A phenylalanine set in a loop stands out from the largely helical binding site on our target, protein MIX23 from Patellogastropoda. All structures and binding outcomes here are computational estimates, and none has been measured.

Target sequence: MRLMDDRIIYALNTSIPTESFTNKVNPATECEKLYREMLKEHESRQVVIKKCITEVSQKVNALKDQRAKDEDDMTVYKNLRKEQKMLHLMQNELNVEEVLKDRSYRTFDEKCRRVYTIPKLNV

Starting minibinder: DDDDDDDDDAAIARAARVALMMIRIQQRFRLLRMLLMPRALDDGGDDDELEEIDRSVERLKRRALARVERMARRLNS

Computed backbone of the complex, before any changes:
Amino acid sequence: MRLMDDRIIYALNTSIPTESFTNKVNPATECEKLYREMLKEHESRQVVIKKCITEVSQKVNALKDQRAKDEDDMTVYKNLRKEQKMLHLMQNELNVEEVLKDRSYRTFDEKCRRVYTIPKLNV
Amino acid sequence: DDDDDDDDDAAIARAARVALMMIRIQQRFRLLRMLLMPRALDDGGDDDELEEIDRSVERLKRRALARVERMARRLNS
Repeated sequence: MRLMDDRIIYALNTSIPTESFTNKVNPATECEKLYREMLKEHESRQVVIKKCITEVSQKVNALKDQRAKDEDDMTVYKNLRKEQKMLHLMQNELNVEEVLKDRSYRTFDEKCRRVYTIPKLNV
Repeated sequence: DDDDDDDDDAAIARAARVALMMIRIQQRFRLLRMLLMPRALDDGGDDDELEEIDRSVERLKRRALARVERMARRLNS
């Protein structure tokens, strides 16, 4: 079995934050930056997750069409089952994203409420 | 009240940065796993290969989180 080689390493290196922690930061400015980054990152992750769901859904529909034309093809049936399992896992990841966003929001609020007030209209 | 509040506020901001950085790392590895699994299926992978991807990604995630924890300890010293 072969693992993804240089592409996995490259994706991980570009996905892991490389920023260093600075020694001193203005607390209110830092918390505002963190809040805006948290919101932007949630939206970006949501877009990617929904795109993955769409792509896997298209594969599922194509396999359903193939199975309708040849109901005895066990390879198509097995592939359909694998893609349906993948679709379910990705749909569950969208629900997990909402839970983790709420956890991130609570963590941010617990740490930052003394120095930064979240804009009322977007809460 | 006032003599300790500025130090407490800076420590609060650093702790928030650390906590959100650790969450960001977890989320990026979660997203990486989601991008890798369909490609393994397209290459003919099975459930064992998908589980190997999960284990590899989890190991790398734990390593990244440990690095952030070490840096956070240095900032608090």

The 77-residue binder lays its first helix along the target, with its second helix alongside. Each mutant carries swaps in the binder and is compared with the working design, the best one so far. Swaps are discarded unless stated otherwise.

## Mutant 1

What is the net effect of R30E/E52P on binding?

Result: A large predicted loss. Binder R30, in helix 1, forms salt bridges with target E93 and E97, which would probably repel a glutamate. Binder E52 has no steady contact, but proline could disrupt helix 2. The mutant cannot be placed reliably, so either swap may be responsible.

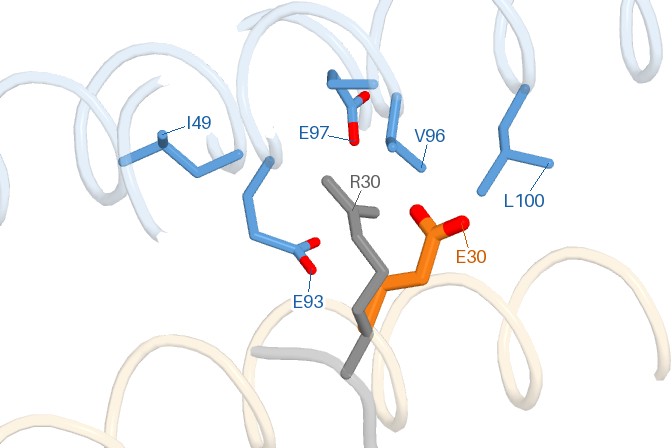
R30E overlaid on the earlier pose near target E93 and E97, with the old side chain gray, the new one orange and target residues blue. The close-ups each come from a single predicted structure, whose polar contacts are dashed; a bond that most other predictions lack is treated as absent in the text.

## Mutant 2

Would D9W/R17N/I23Q/L31V tighten or loosen the grip on the target?

Result: Loosen it, by prediction. Binder D9 and R17 pair with target R114 and E30, while I23 lies against target S104 and T107, and L31 against target V48. Removing charges and hydrophobic surface from helix 1 plausibly hurts, though the new pose is uncertain.

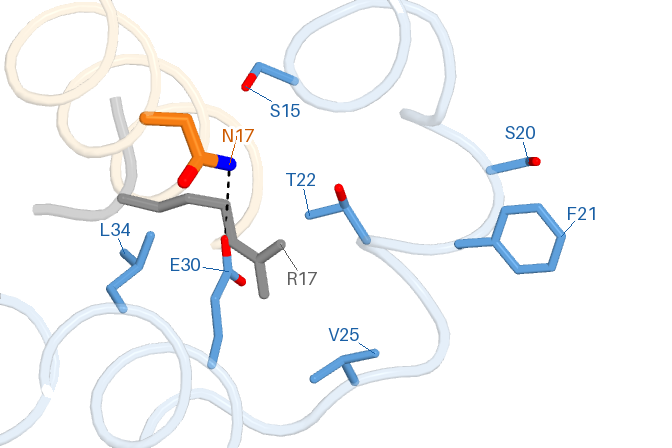
R17N beside target F21, E30 and L34.

## Mutant 3

Does M37L/A64K bind more tightly than the working design?

Result: No; computed binding is much weaker. Binder M37 rests on target M86, and A64, in helix 2, on target I16. Branched leucine or long, charged lysine may fit these nonpolar spots poorly, but there is no dependable pose to check.

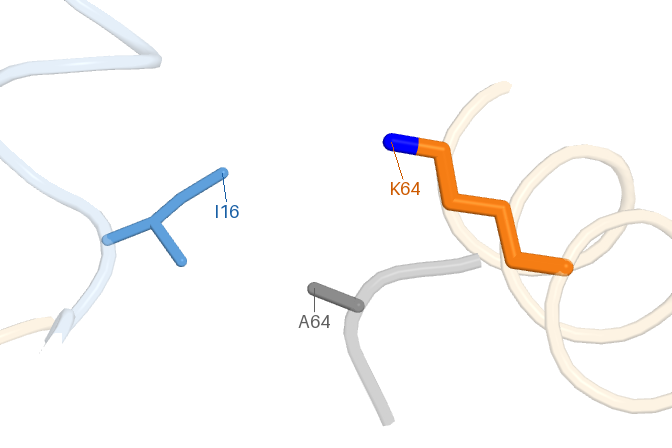
A64K overlaid on the earlier pose beside target I16.

## Mutant 4

What happens to binding if we go with D5P/R39G?

Result: It is predicted to get much weaker. Binder D5, in a loop, only grazes target R114, and R39 sits near the like charge of target R7, so the old contacts do not explain the loss. The new pose is unresolved; glycine may destabilize helix 1.

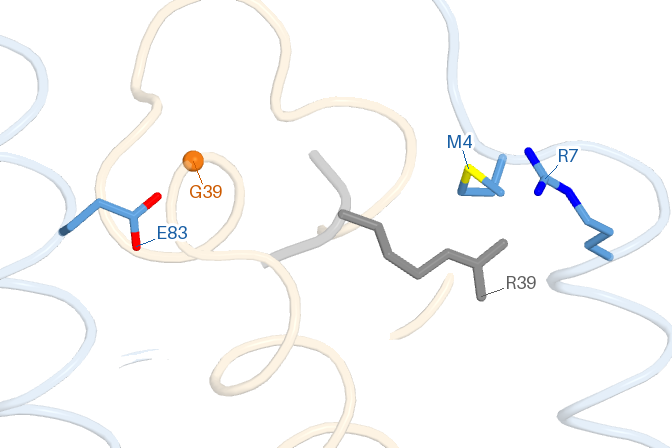
R39G overlaid on the earlier pose near target M4, R7 and E83.

## Mutant 5

How does R28K/R30K compare with the working design?

Result: It is expected to underperform badly. Binder R28 touches target S15, and R30 bridges target E93 and E97. Lysine keeps the charge, so arginine's reach or hydrogen bonding may matter at one or both positions, though no reliable pose confirms this.

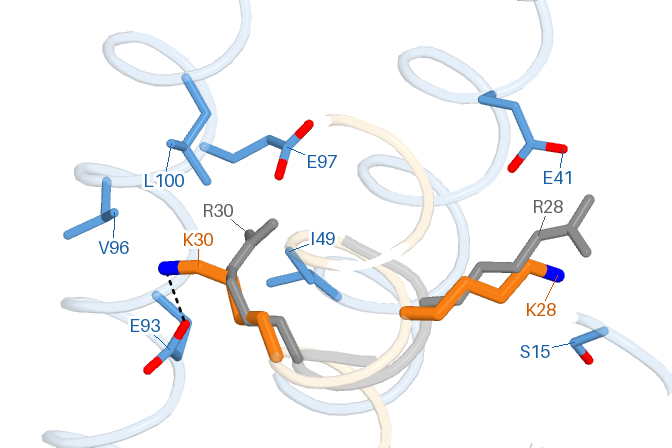
R28K/R30K with target S15, E41, E93 and E97.

## Mutant 6

What does R14A/R17S/A64E/L75F do to affinity?

Result: Lowers it, in the model. Binder R14 only brushes target N23, but R17 pairs with target E30, which serine cannot do ionically. In helix 2, the swaps put charge beside target I16 and bulk beside target F21. With the pose uncertain, the cause stays open.

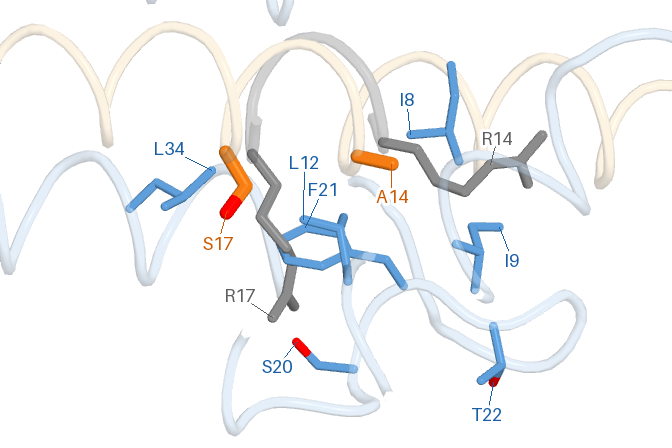
R14A/R17S with target S20, F21, T22 and L34.

## Mutant 7

What is the net effect of I12M on binding?

Result: A large predicted gain. Early in helix 1, binder I12 contacts target K111 and R114, whereas methionine keeps only K111. The contacts do not explain the gain, though a flexible, unbranched chain may suit both the helix and the lysine's hydrocarbon stem. I12M joins the working design.

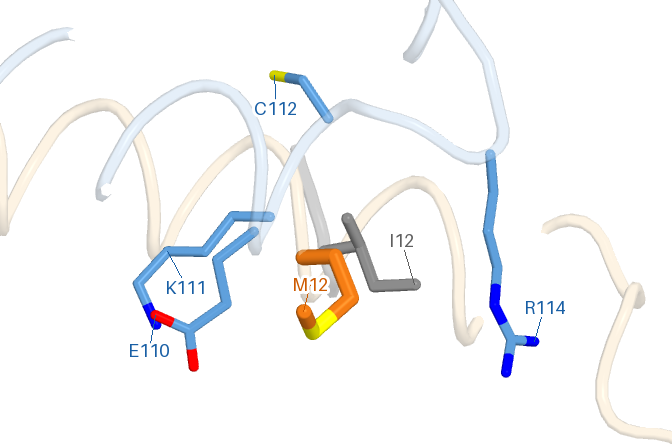
I12M beside target K111 and R114.

## Mutant 8

Would M34Y tighten or loosen the grip?

Result: Loosen it greatly, by prediction. Binder M34 nestles among target I49, C52, M90 and E93. Tyrosine reaches target L89 but loses I49 and C52, suggesting that a rigid ring cannot follow methionine into this mostly hydrophobic pocket. Contacts gained elsewhere do not compensate.

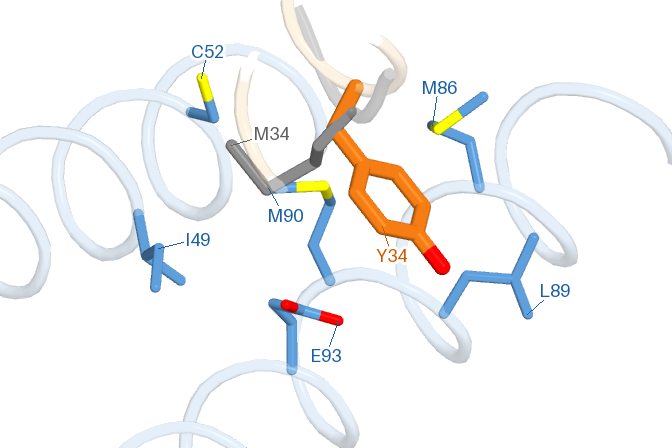
M34Y among target I49, C52, L89 and M90.

## Mutant 9

Does R14E bind more tightly than the working design?

Result: No; modelled binding is weaker. Binder R14 now donates a hydrogen bond to the backbone of target N23. Glutamate cannot, and merely skims target F21 and K24. The salt bridge from binder R17 to target E37 also disappears, which may add to the cost.

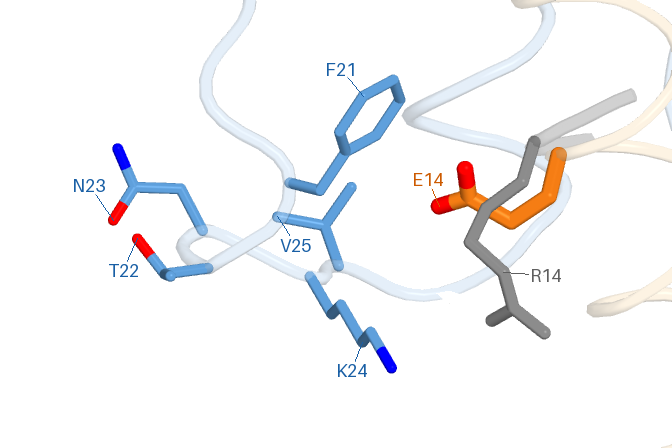
R14E beside target F21, N23 and K24.

## Mutant 10

What happens if we go with L20V/F29M/D42E/R74E?

Result: Predicted binding improves. Binder V20 keeps leucine's hydrophobic partners, target L34, M38 and F108, while leaving polar S104 and T107. Binder position 42 loses its salt bridge to target K59, and positions 29 and 74 have no steady contact before or after. Elsewhere, binder Q27 gains a hydrogen bond to target E97, and L60 meets target L12. No single swap can be credited, and all four carry forward.

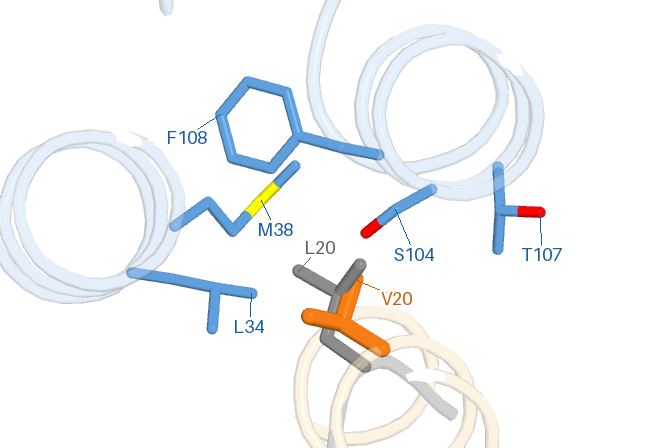
L20V with target L34, M38 and F108.

## Mutant 11

How does L41H compare with the working design?

Result: It is expected to fall far short. Late in helix 1, binder L41 leans on target K82 and M86. The more polar histidine may weaken a hydrophobic anchor that this design relies on, though its placement is uncertain.

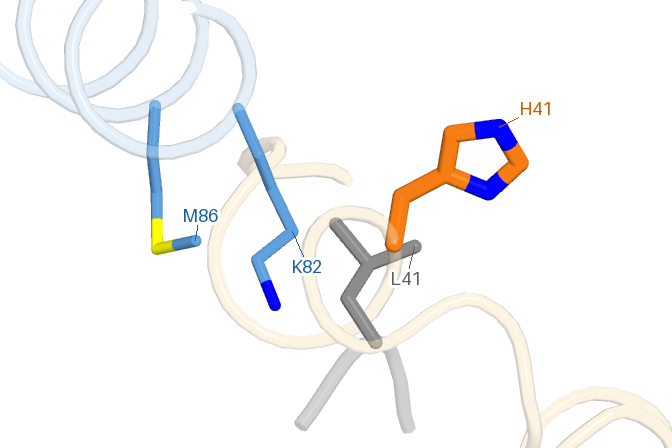
L41H overlaid on the earlier pose near target K82 and M86.

## Mutant 12

What does P38F/L41H do to affinity?

Result: Raises it, in the model. Binder P38 touches only target M86, whereas phenylalanine spreads across C52, V56, M86 and M90. Binder H41 keeps leucine's partners and hydrogen bonds to target E83, while binder E42 pairs with target K59.

Since L41H alone fares badly, P38F makes the difference, probably by filling the hydrophobic patch and removing a proline from the helix. Whether histidine beats leucine beside F38 is untested. Both swaps carry forward.

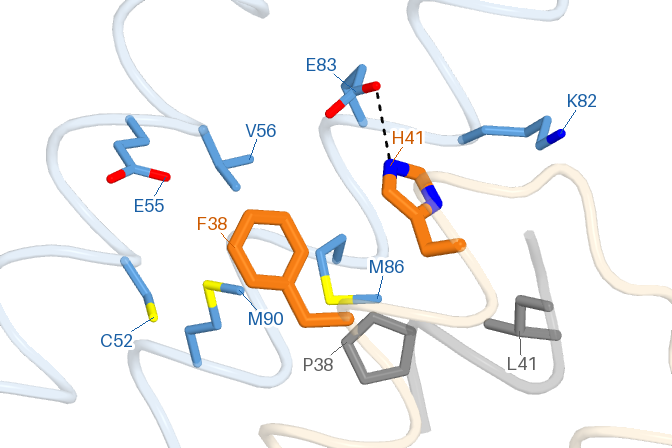
P38F/L41H with target C52, V56, E83, M86 and M90.

## Mutant 13

What is the net effect of L75A on binding?

Result: No net effect is predicted. Near the end of helix 2, alanine still touches target F21, so leucine's extra bulk seems dispensable. The working design keeps L75.

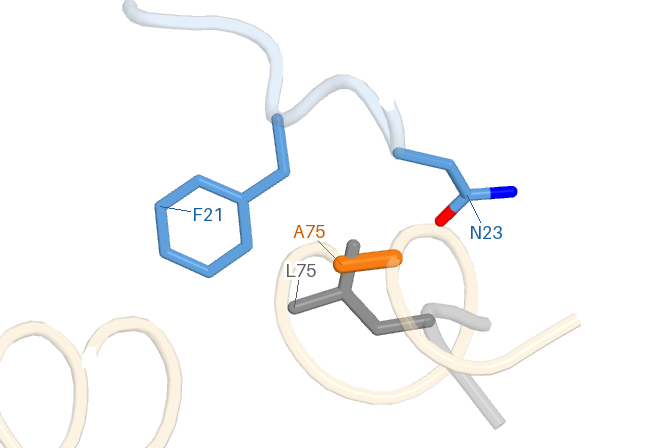
L75A near target F21 and N23, with the old binder overlaid on the new pose.

## Mutant 14

Would Q27V/R30L/E42Q/R67Q tighten or loosen the grip?

Result: Loosen it greatly, by prediction. Binder position 27 loses hydrogen bonds to target R45 and E97, positions 30 and 42 lose salt bridges to target E93 and K59, and position 67 leaves target I16. Together these losses apparently outweigh new salt bridges from binder R24 and R33.

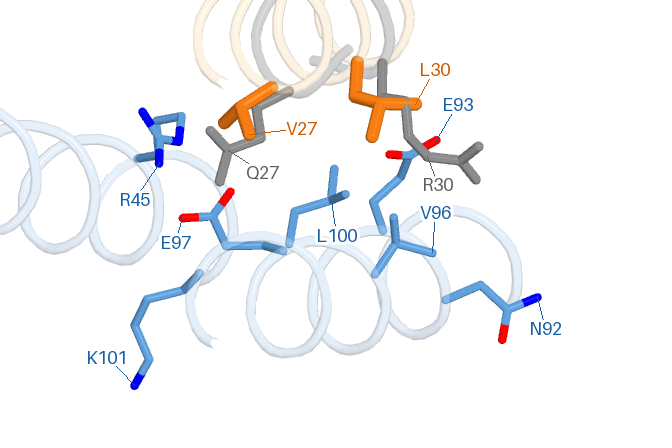
Q27V/R30L with target R45, E93, E97 and L100.

## Mutant 15

Does D4G/S56F bind more tightly than the working design?

Result: No, computed binding is essentially unchanged. Binder position 4, in a loop, has no lasting contact either way. In helix 2, S56 grazes target M1, whereas phenylalanine settles on target L12, so a new hydrophobic contact need not bring a gain.

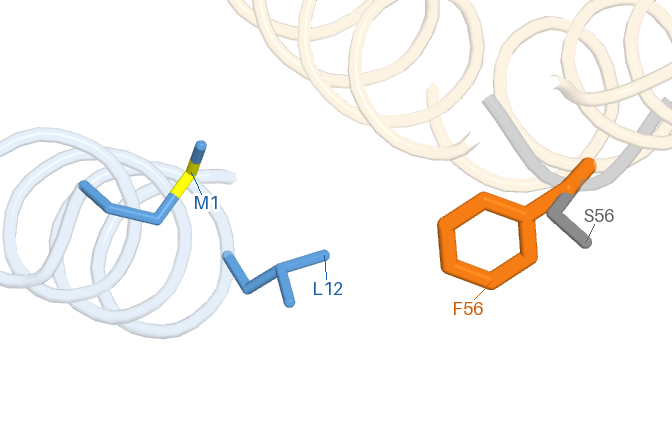
S56F with target M1 and L12.

## Mutant 16

What happens if we go with A10Y/R14K/R30L/R39A?

Result: Predicted binding gets weaker. Binder Y10 reaches target K24 and P27, but K14 draws back from target F21, and position 39 stays out of contact. Binder L30 cannot pair with target E93, and Q27 loses its hydrogen bond to target E97. These polar losses are plausible causes, though no swap is isolated.

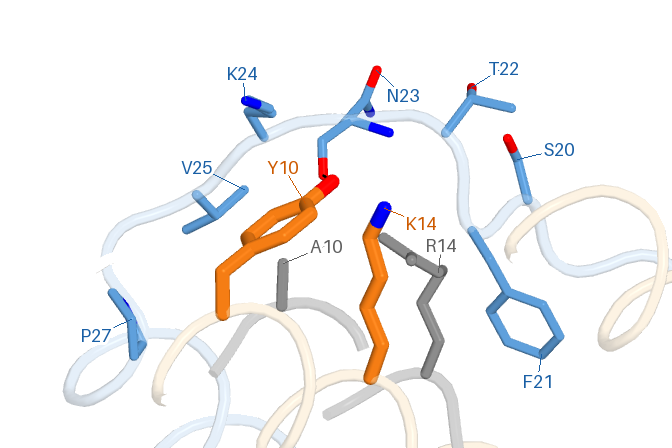
A10Y/R14K with target F21, K24 and P27.

## Mutant 17

How does A10V compare with the working design?

Result: It is expected to match it. Valine firms up alanine's glancing contact with target P27, and binder D5 pairs with target R114, while binder M34 slips from target L89. These shifts may be minor or may cancel, and A10 stays.

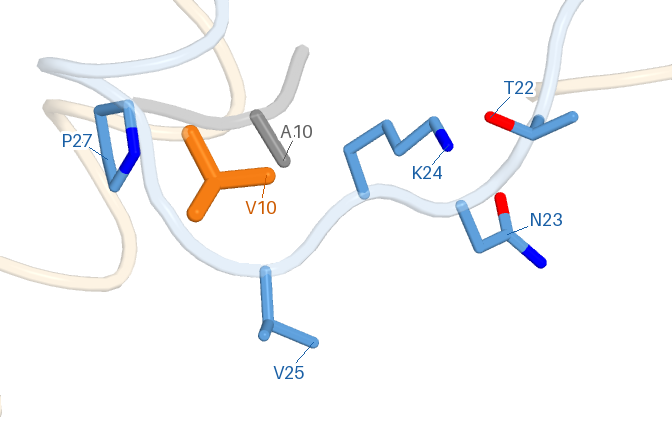
A10V beside target K24 and P27.

## What the target wants

The best design overall is mutant 12, which carries I12M/L20V/F29M/P38F/L41H/D42E/R74E and is predicted to bind far better than the start, with a confidently modelled interface.

Final sequence: DDDDDDDDDAAMARAARVAVMMIRIQQRMRLLRMLLMFRAHEDGGDDDELEEIDRSVERLKRRALARVERMARELNS

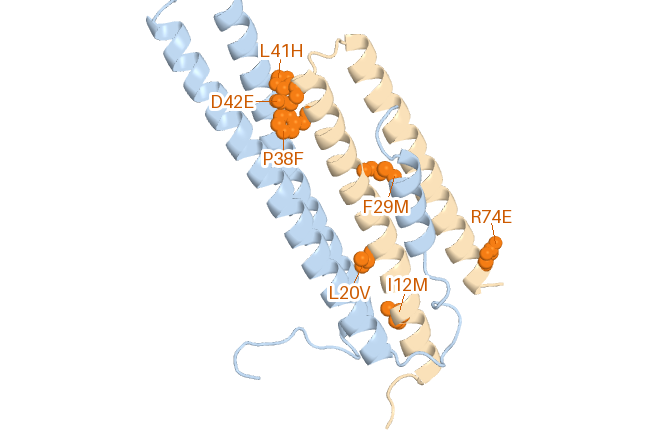
The final complex, with the target pale blue, the binder pale orange and side chains that differ from the start as orange spheres.

The predictions favor a long helix with well-fitted hydrophobic side chains: methionine at binder position 12 against target K111, an aliphatic residue at 20 against target L34, M38 and F108, methionine at 34 beside target I49 and C52, and phenylalanine at 38 across target V56, M86 and M90.

They also favor polar partners along that helix: arginine at 14 by the target's F21 loop and, on evidence from combined swaps, arginine at 17 for target E30 and E37, glutamine at 27 for target R45 and E97, and arginine at 30 for target E93. The size changes tried at binder positions 56 and 75, and valine at 10, matter little.

The predictions argue against tyrosine at 34, glutamate at 14, and histidine at 41 while proline remains at 38. More tentatively, they discourage replacing R30, putting charge at 64 beside target I16, or introducing proline or glycine into the binder's helices.